# Editing a minibinder against a bacterial heme-binding protein

The target is a bacterial heme-binding protein.

Target sequence: MAITLEEAKLILDGAIAQAEELNIKVSAAVVDGGGRLIAMNKMDGAIWASGYGCIGKAVGSSAFGRPSGEMQERADQPTPRGVAAASGGEMILGQGAVPIIRNGVVEGACGVGGGTSQQDEDCAKAGVAKL

Starting binder: SISAPVKEVREALEKAAAENEEFSADDVKLVLRFFLSKYYDNPEMQRFLRSLIEKYFGNVDLKKLTKEENQKLGKEILEKVLKEMKEKENQ

Predicted starting complex, target first:
């Protein structure tokens, strides 16, 4: 079943709560299984680029069904780079997003930007764990 | 009918393989997953692409393959996948 707005809000609350515990300022986004934005939150004080970063990482994680950090090592290879370009520049193949998988189906992803790459991923994991 | 979206995927695979001398089984799976996501709202495409992924990748751990094994497997899988897509386009 598709991720609802209510579920996306729970994920975003979890990601922000983790960012607060880490004492960092982030943006977090939830996209559906087609990579389309459902909802996002930008913390007060998060850098403006984190809003675009969190969405792009979420799109990448949703498209390939794995943490976007796993795609980072391949990001410069011809086929992954070509596919990212074909998405119209919306996809970022960098660490900070994790997929939302239910019953073996990629239903979406949560992406975070504004901390270190590992902090961003930890926040995304904490968010998805709220489901 | 899913003839047009299947043709899109087939052409994308053909182009990716032609443009990448090291095209591998990982790359086939990556392209199939991308289109699985693109057509998230299309149940026929979901069924078709999932069946291909399961058929050709369900019993293999690509992480255990050497680079050469991955490329060799990629060529074998690509040939079969392209054939299935051509057949599907004609239905």
């Amino acid at each position: 079943m598709a991720i609802t707005l209510e579920e996306a809000k729970l994920i975003l609350d979890g990601a922000i709560a983790q960012a607060e515990e880490l004492n960092i300022k982030v943006s977090a986004a939830v996209v559906d299984g087609g990579g389309r934005l459902i909802a996002m939150n930008k913390m007060d004080g998060a850098i403006w680029a984190s809003g675009y970063g969190c969405i792009g990482k979420a799109v990448g994680s949703s498209a390939f069904g794995r943490p976007s950090g796993e795609m980072q090592e391949r990001a410069d290879q011809p086929t992954p780079r070509g596919v990212a370009a074909a998405s119209g520049g919306e996809m970022i193949l960098g660490q900070g997003a994790v997929p939302i998988i239910r019953n073996g189906v990629v239903e979406g992803a949560c992406g975070v930007g504004g901390g270190t790459s590992q902090q961003d991923e930890d926040c995304a994991k904490a968010g998805v764990a709220k489901l | 009918s899913i003839s047009a979206p299947v043709k899109e995927v087939r052409e994308a695979l053909e182009k990716a393989a032609a443009e990448n001398e090291e095209f591998s089984a990982d790359d086939v799976k990556l392209v199939l997953r991308f289109f699985l996501s693109k057509y998230y709202d299309n149940p026929e495409m979901q069924r078709f692409l999932r069946s291909l992924i399961e058929k050709y990748f369900g019993n293999v751990d690509l992480k255990k393959l050497t680079k050469e094994e991955n490329q060799k497997l990629g060529k074998e899988i690509l040939e079969k996948v392209l054939k299935e897509m051509k057949e599907k386009e004609n239905q």

All structures here are computed, and the binding outcomes drawn from them are predictions, not measurements.

## The binder's second helix

Problem: Does predicted binding rise after editing the binder from D to E at position 26 and D to K at position 27?

Solution: No, it falls steeply, and the model cannot place the binder reliably. Binder D26 originally grazes target R74, while D27 forms a salt bridge with R74 and rests against target T79. A lysine there probably repels R74, though this step cannot separate the two edits.

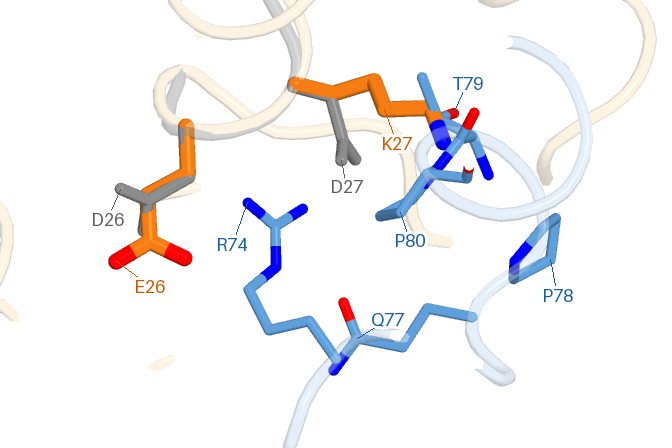
D to E at 26 and D to K at 27, overlaid on the starting pose near target R74 and T79, with old side chains gray, new ones orange and target residues blue. Throughout, dashed lines are the polar contacts of just the one model drawn; a bond that most other predictions lack is treated as absent in the text.

Problem: Is predicted binding diminished with R to K at position 33?

Solution: Yes, greatly. Like the arginine, binder K33 lies against target F64, and it adds a hydrogen bond to that residue's backbone. The contacts leave the loss unexplained, but positive charge alone is evidently not enough.

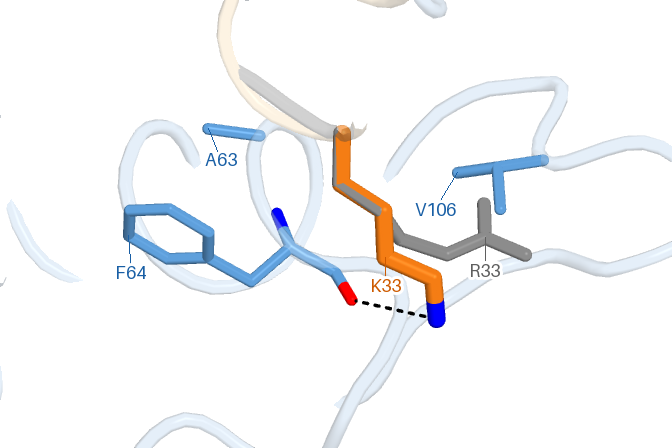
R to K at 33, beside target A63 and F64.

Problem: How would binding shift with S to E at position 37?

Solution: It would likely weaken sharply, and no dependable pose emerges. Binder S37 hydrogen-bonds to the backbone of target G33 and nestles against target A63. A longer, charged side chain probably cannot fit so near the backbone.

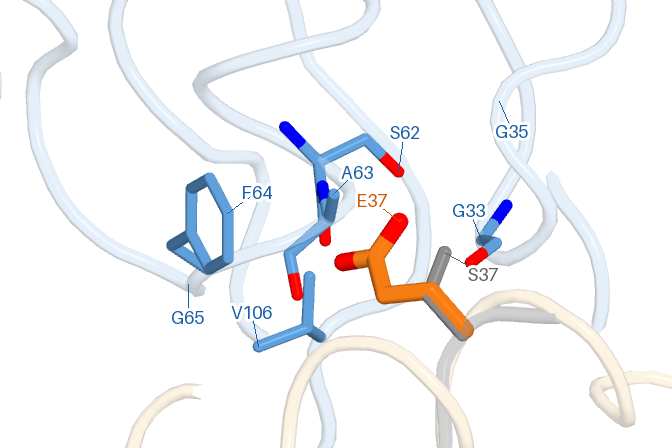
S to E at 37, overlaid on the starting pose near target G33 and A63.

## The fourth helix and the region around target R74

Problem: Would N to Q at position 70 compromise the binder's hold?

Solution: Unlikely; the hold would probably tighten, so the edit is carried forward. Neither amide makes lasting contact with the target. Elsewhere, binder D26 gains salt bridges to target R66 and R74, and binder K63 gains one to target E70. Glutamine suits helices better than asparagine, so it may help indirectly by steadying the fourth helix.

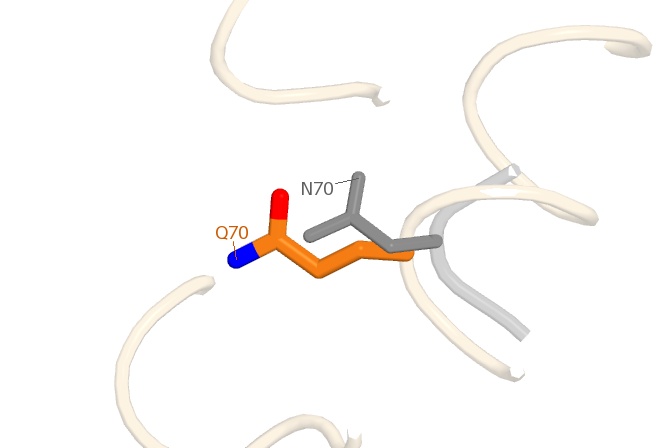
N to Q at 70, with no target residue near enough to draw.

Problem: Determine whether predicted binding rises after S to T at position 24.

Solution: No, it stays about level with the best design so far, and serine remains. Both small hydroxyl side chains only brush target R74 from this binder loop.

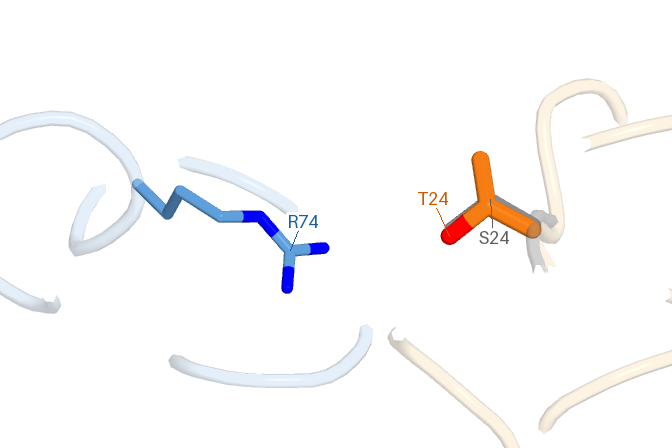
S to T at 24, beside target R74.

Problem: Is predicted binding diminished with D to G at position 26 and R to Q at position 50?

Solution: Yes, severely, and the binder's placement becomes uncertain. Glycine cannot make the salt bridges from binder D26 to target R66 and R74, and it tends to loosen helices. Binder R50, which leans on target V105, is also replaced, so either edit could contribute.

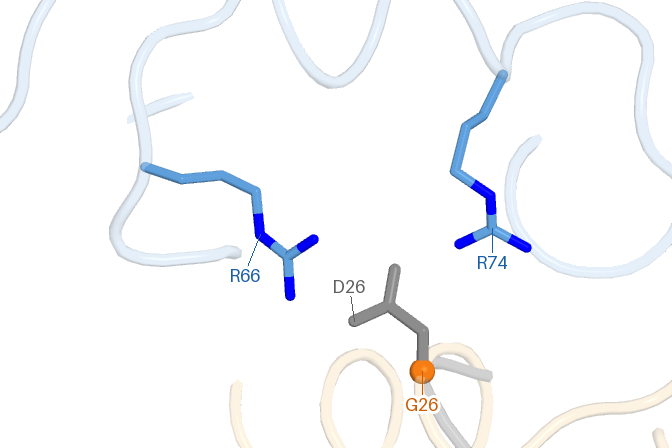
D to G at 26, overlaid on the earlier pose near target R66 and R74.

## The nonpolar surface around target V83 and F64

Problem: How would binding shift with A to F at position 12?

Solution: It would probably strengthen, and this becomes the best design so far. Alanine in the binder's first helix has no stable target contact, whereas phenylalanine reaches target V83 and A86. Binder F34 now meets A86 too. The two rings plausibly cover more of this nonpolar target helix together.

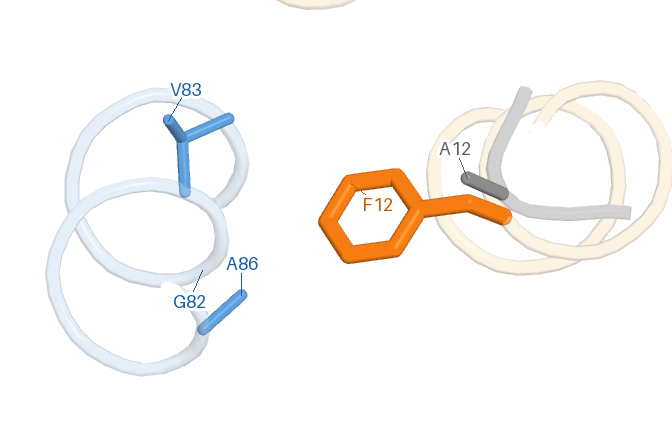
A to F at 12, beside target V83 and A86.

Problem: Would L to I at position 30 and N to D at position 42 compromise the hold?

Solution: Unlikely; the predicted hold tightens, and both edits are kept. Binder I30 retains leucine's contacts with target F64, M71 and P80 and adds T79. Position 42 stays clear of the target before and after. The gain comes despite binder K29 now lying near the like-charged target R66. Isoleucine's branching may fit better, but neither edit is tested alone.

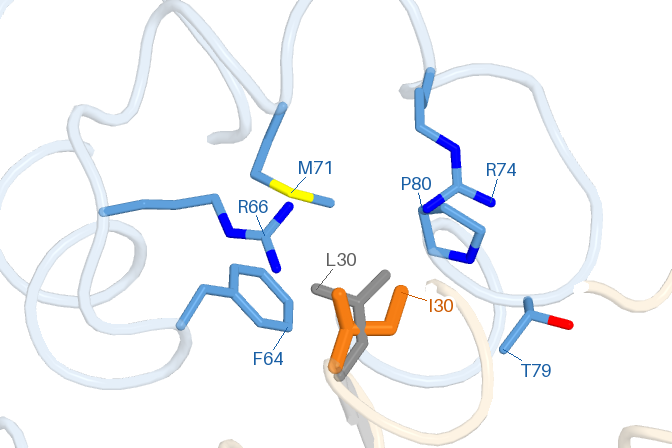
L to I at 30, among target F64, M71, T79 and P80.

## The binder's face toward target R74 and F64

Problem: Does predicted binding rise after S to I at position 24?

Solution: No, it falls. Isoleucine presses on target R74, which serine only skims, and binder N20 loses its hydrogen bond to target T79. The branched, greasy side chain may nudge the loop out of place.

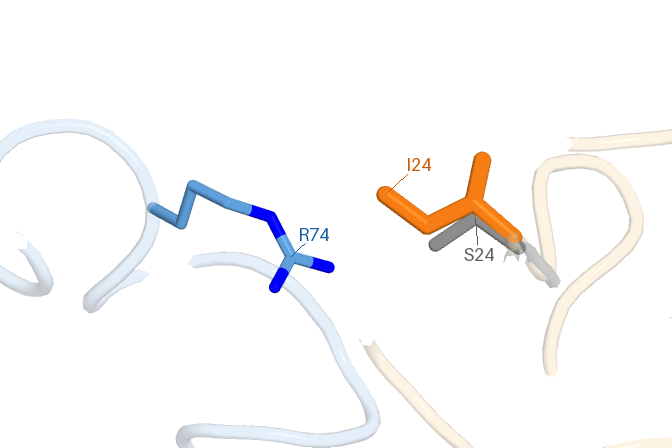
S to I at 24, beside target R74.

Problem: Is predicted binding diminished with I to Q at position 30 and R to M at position 33?

Solution: Yes, drastically, with no trustworthy pose. Both original binder residues touch target F64, and I30 also contacts M71, T79 and P80. A polar amide probably suits that largely nonpolar patch poorly, although losing R33 could matter as much.

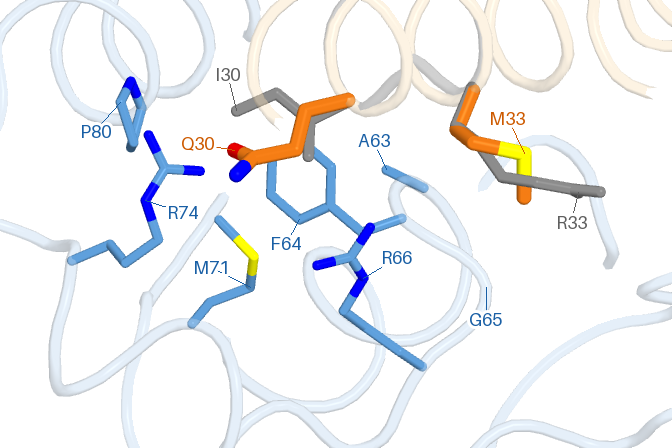
I to Q at 30 and R to M at 33, overlaid on the earlier pose near target F64, M71 and P80.

Problem: How would binding shift with D to N at position 26 and R to L at position 33?

Solution: It would likely become far weaker, and the model settles on no clear arrangement. Asparagine resembles binder D26 but lacks the charge that pairs with target R66 and R74. Leucine simultaneously replaces the arginine lying on target F64, so the cause cannot be assigned.

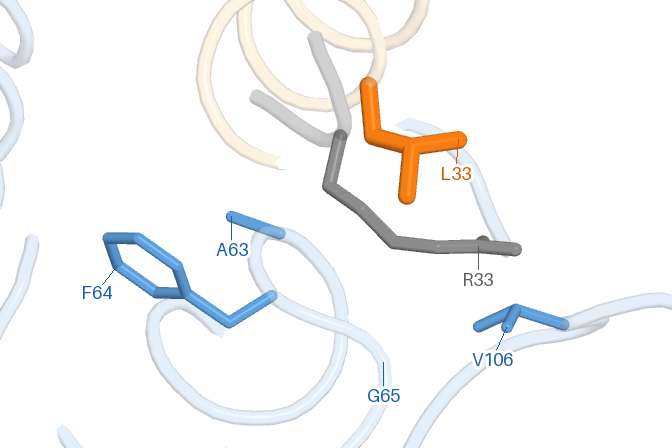
R to L at 33, near target F64 and G65.

Problem: Would S to R at position 24 compromise the hold?

Solution: Unlikely; the hold probably stays much the same, and the edit is not kept. Serine's faint contact with target R74 gives way to two positive charges close together. A flexible arginine on a loop may escape much of the repulsion.

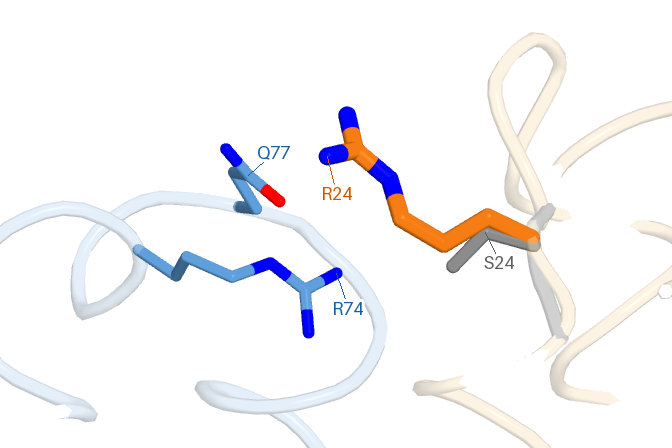
S to R at 24, beside target R74 and Q77.

Problem: Determine whether predicted binding rises after R to Y at position 33.

Solution: No, it drops. Tyrosine keeps the contact with target F64 and adds G65, while binder F34 gains a backbone-to-backbone hydrogen bond with target A63. However, binder I30 loses target T79 and P80, suggesting that the helix shifts to accommodate the ring.

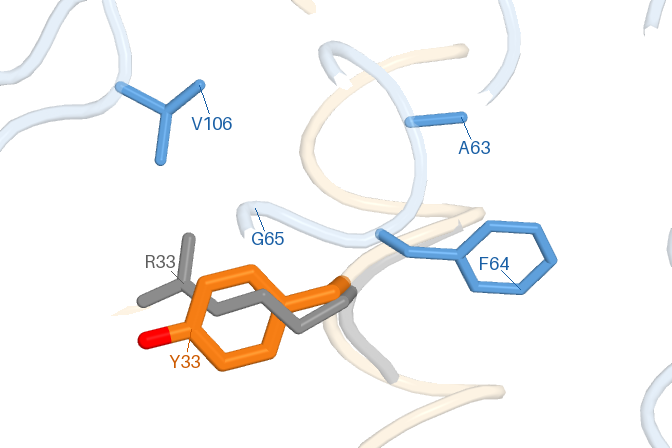
R to Y at 33, beside target F64 and G65.

Problem: Is predicted binding diminished with D to Q at position 26?

Solution: Yes, by a wide margin. Neutral glutamine rests on target R74 but forms neither of aspartate's salt bridges. Binder D27 gains a hydrogen bond to target T79, binder N20 loses its own, and binder K63 parts from target E70. The missing charge probably contributes, and the extra length may too.

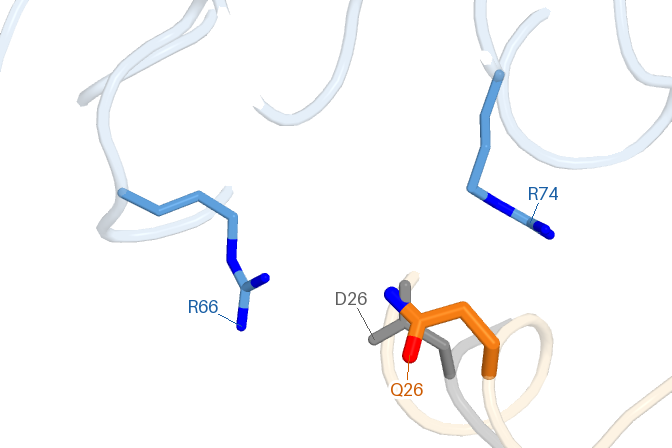
D to Q at 26, beside target R66 and R74.

Problem: How would binding shift with D to E at position 27?

Solution: It would likely weaken a great deal. Glutamate still touches target T79 but misses the salt bridge to R74, and binder I30 slips off target T79 and P80. One extra carbon apparently puts the charge in the wrong place.

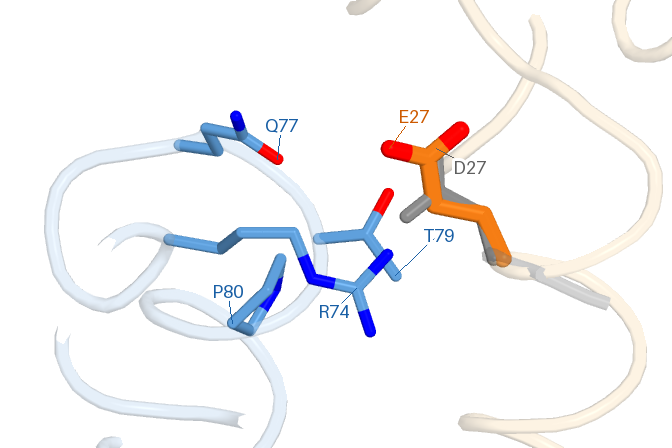
D to E at 27, beside target R74, T79 and P80.

Problem: Would D to E at position 26, on its own, compromise the hold?

Solution: Yes, the predicted hold suffers badly. Glutamate keeps both salt bridges to target R66 and R74, adds packing against R74, and binder K29 no longer sits close to R66. Yet binder N20 and I30 both lose their links to target T79. The longer side chain may preserve its own partners by displacing its neighbours.

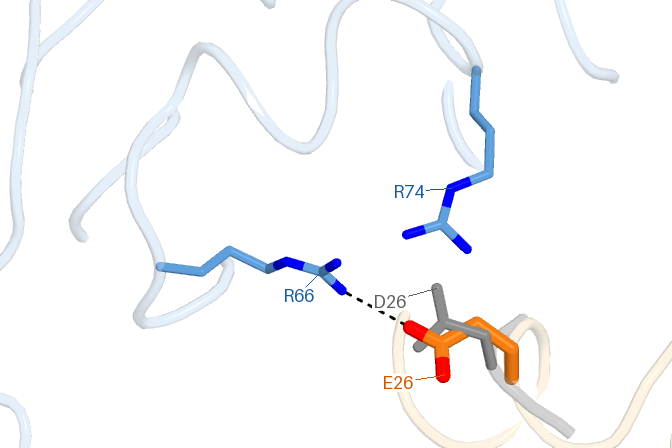
D to E at 26, beside target R66 and R74.

## The region around target G33 and V105

Problem: Does predicted binding rise after R to L at position 33 and Y to H at position 40?

Solution: No, it falls a long way. Binder L33 still meets target F64, and H40 covers target G33 and G34 as tyrosine does, so the contacts offer no explanation. The earlier single edits at position 33 make losing arginine a suspect, but histidine's effect is not isolated.

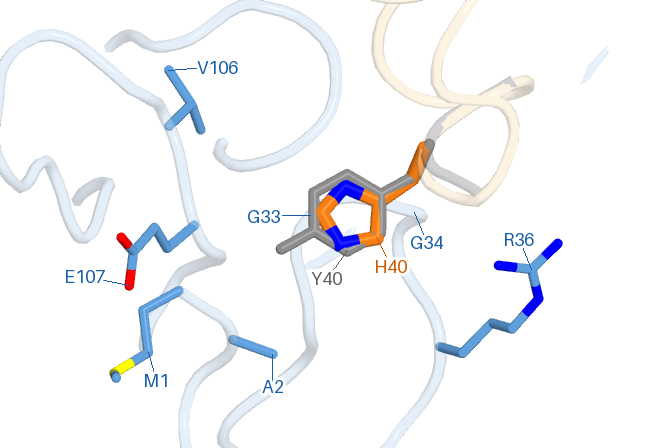
Y to H at 40, beside target G33, G34 and E107.

Problem: Is predicted binding diminished with K to R at position 38 and R to H at position 50?

Solution: No, it is essentially unchanged, and neither edit is adopted. Binder R38 hydrogen-bonds to the backbone of target A86, where lysine has no persistent contact. Binder H50 only grazes target G104 and V105, whereas arginine lies against V105. The effects may cancel, or both may be small.

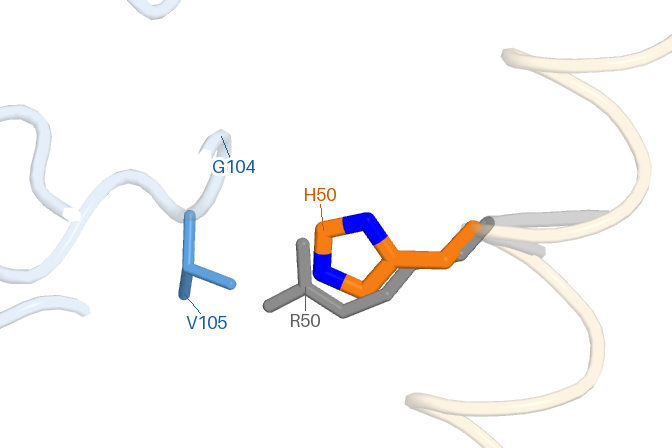
R to H at 50, beside target G104 and V105.

## What this target wants from a binder

The best design overall carries A to F at position 12, L to I at 30, N to D at 42 and N to Q at 70. It is predicted to bind far better than the start, with a confidently modelled interface.

Final binder: SISAPVKEVREFLEKAAAENEEFSADDVKIVLRFFLSKYYDDPEMQRFLRSLIEKYFGNVDLKKLTKEEQQKLGKEILEKVLKEMKEKENQ

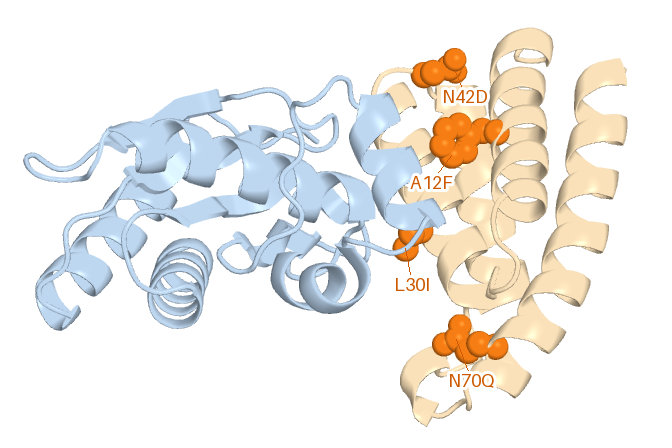
The final complex, with the target pale blue, the binder pale orange and side chains that differ from the start as orange spheres.

The predictions favor a nonpolar centre, with binder F12 and F34 over target V83 and A86, and I30 against target F64, M71, T79 and P80. Beside it they favor short acids: binder D26 facing target R66 and R74, and D27 facing R74. They also prefer arginine at position 33, small serine at 37 and, away from the target, glutamine at 70. Binder N20, Y40, D41, R50 and K63 complete the interface, though none is edited alone.

The predictions argue against lengthening either acid, replacing R33, putting glutamate at 37 or placing isoleucine at 24. Several variants with weaker predicted binding gain a local contact while binder N20 or I30 loses touch with target T79, so judge each edit by what happens across the whole interface.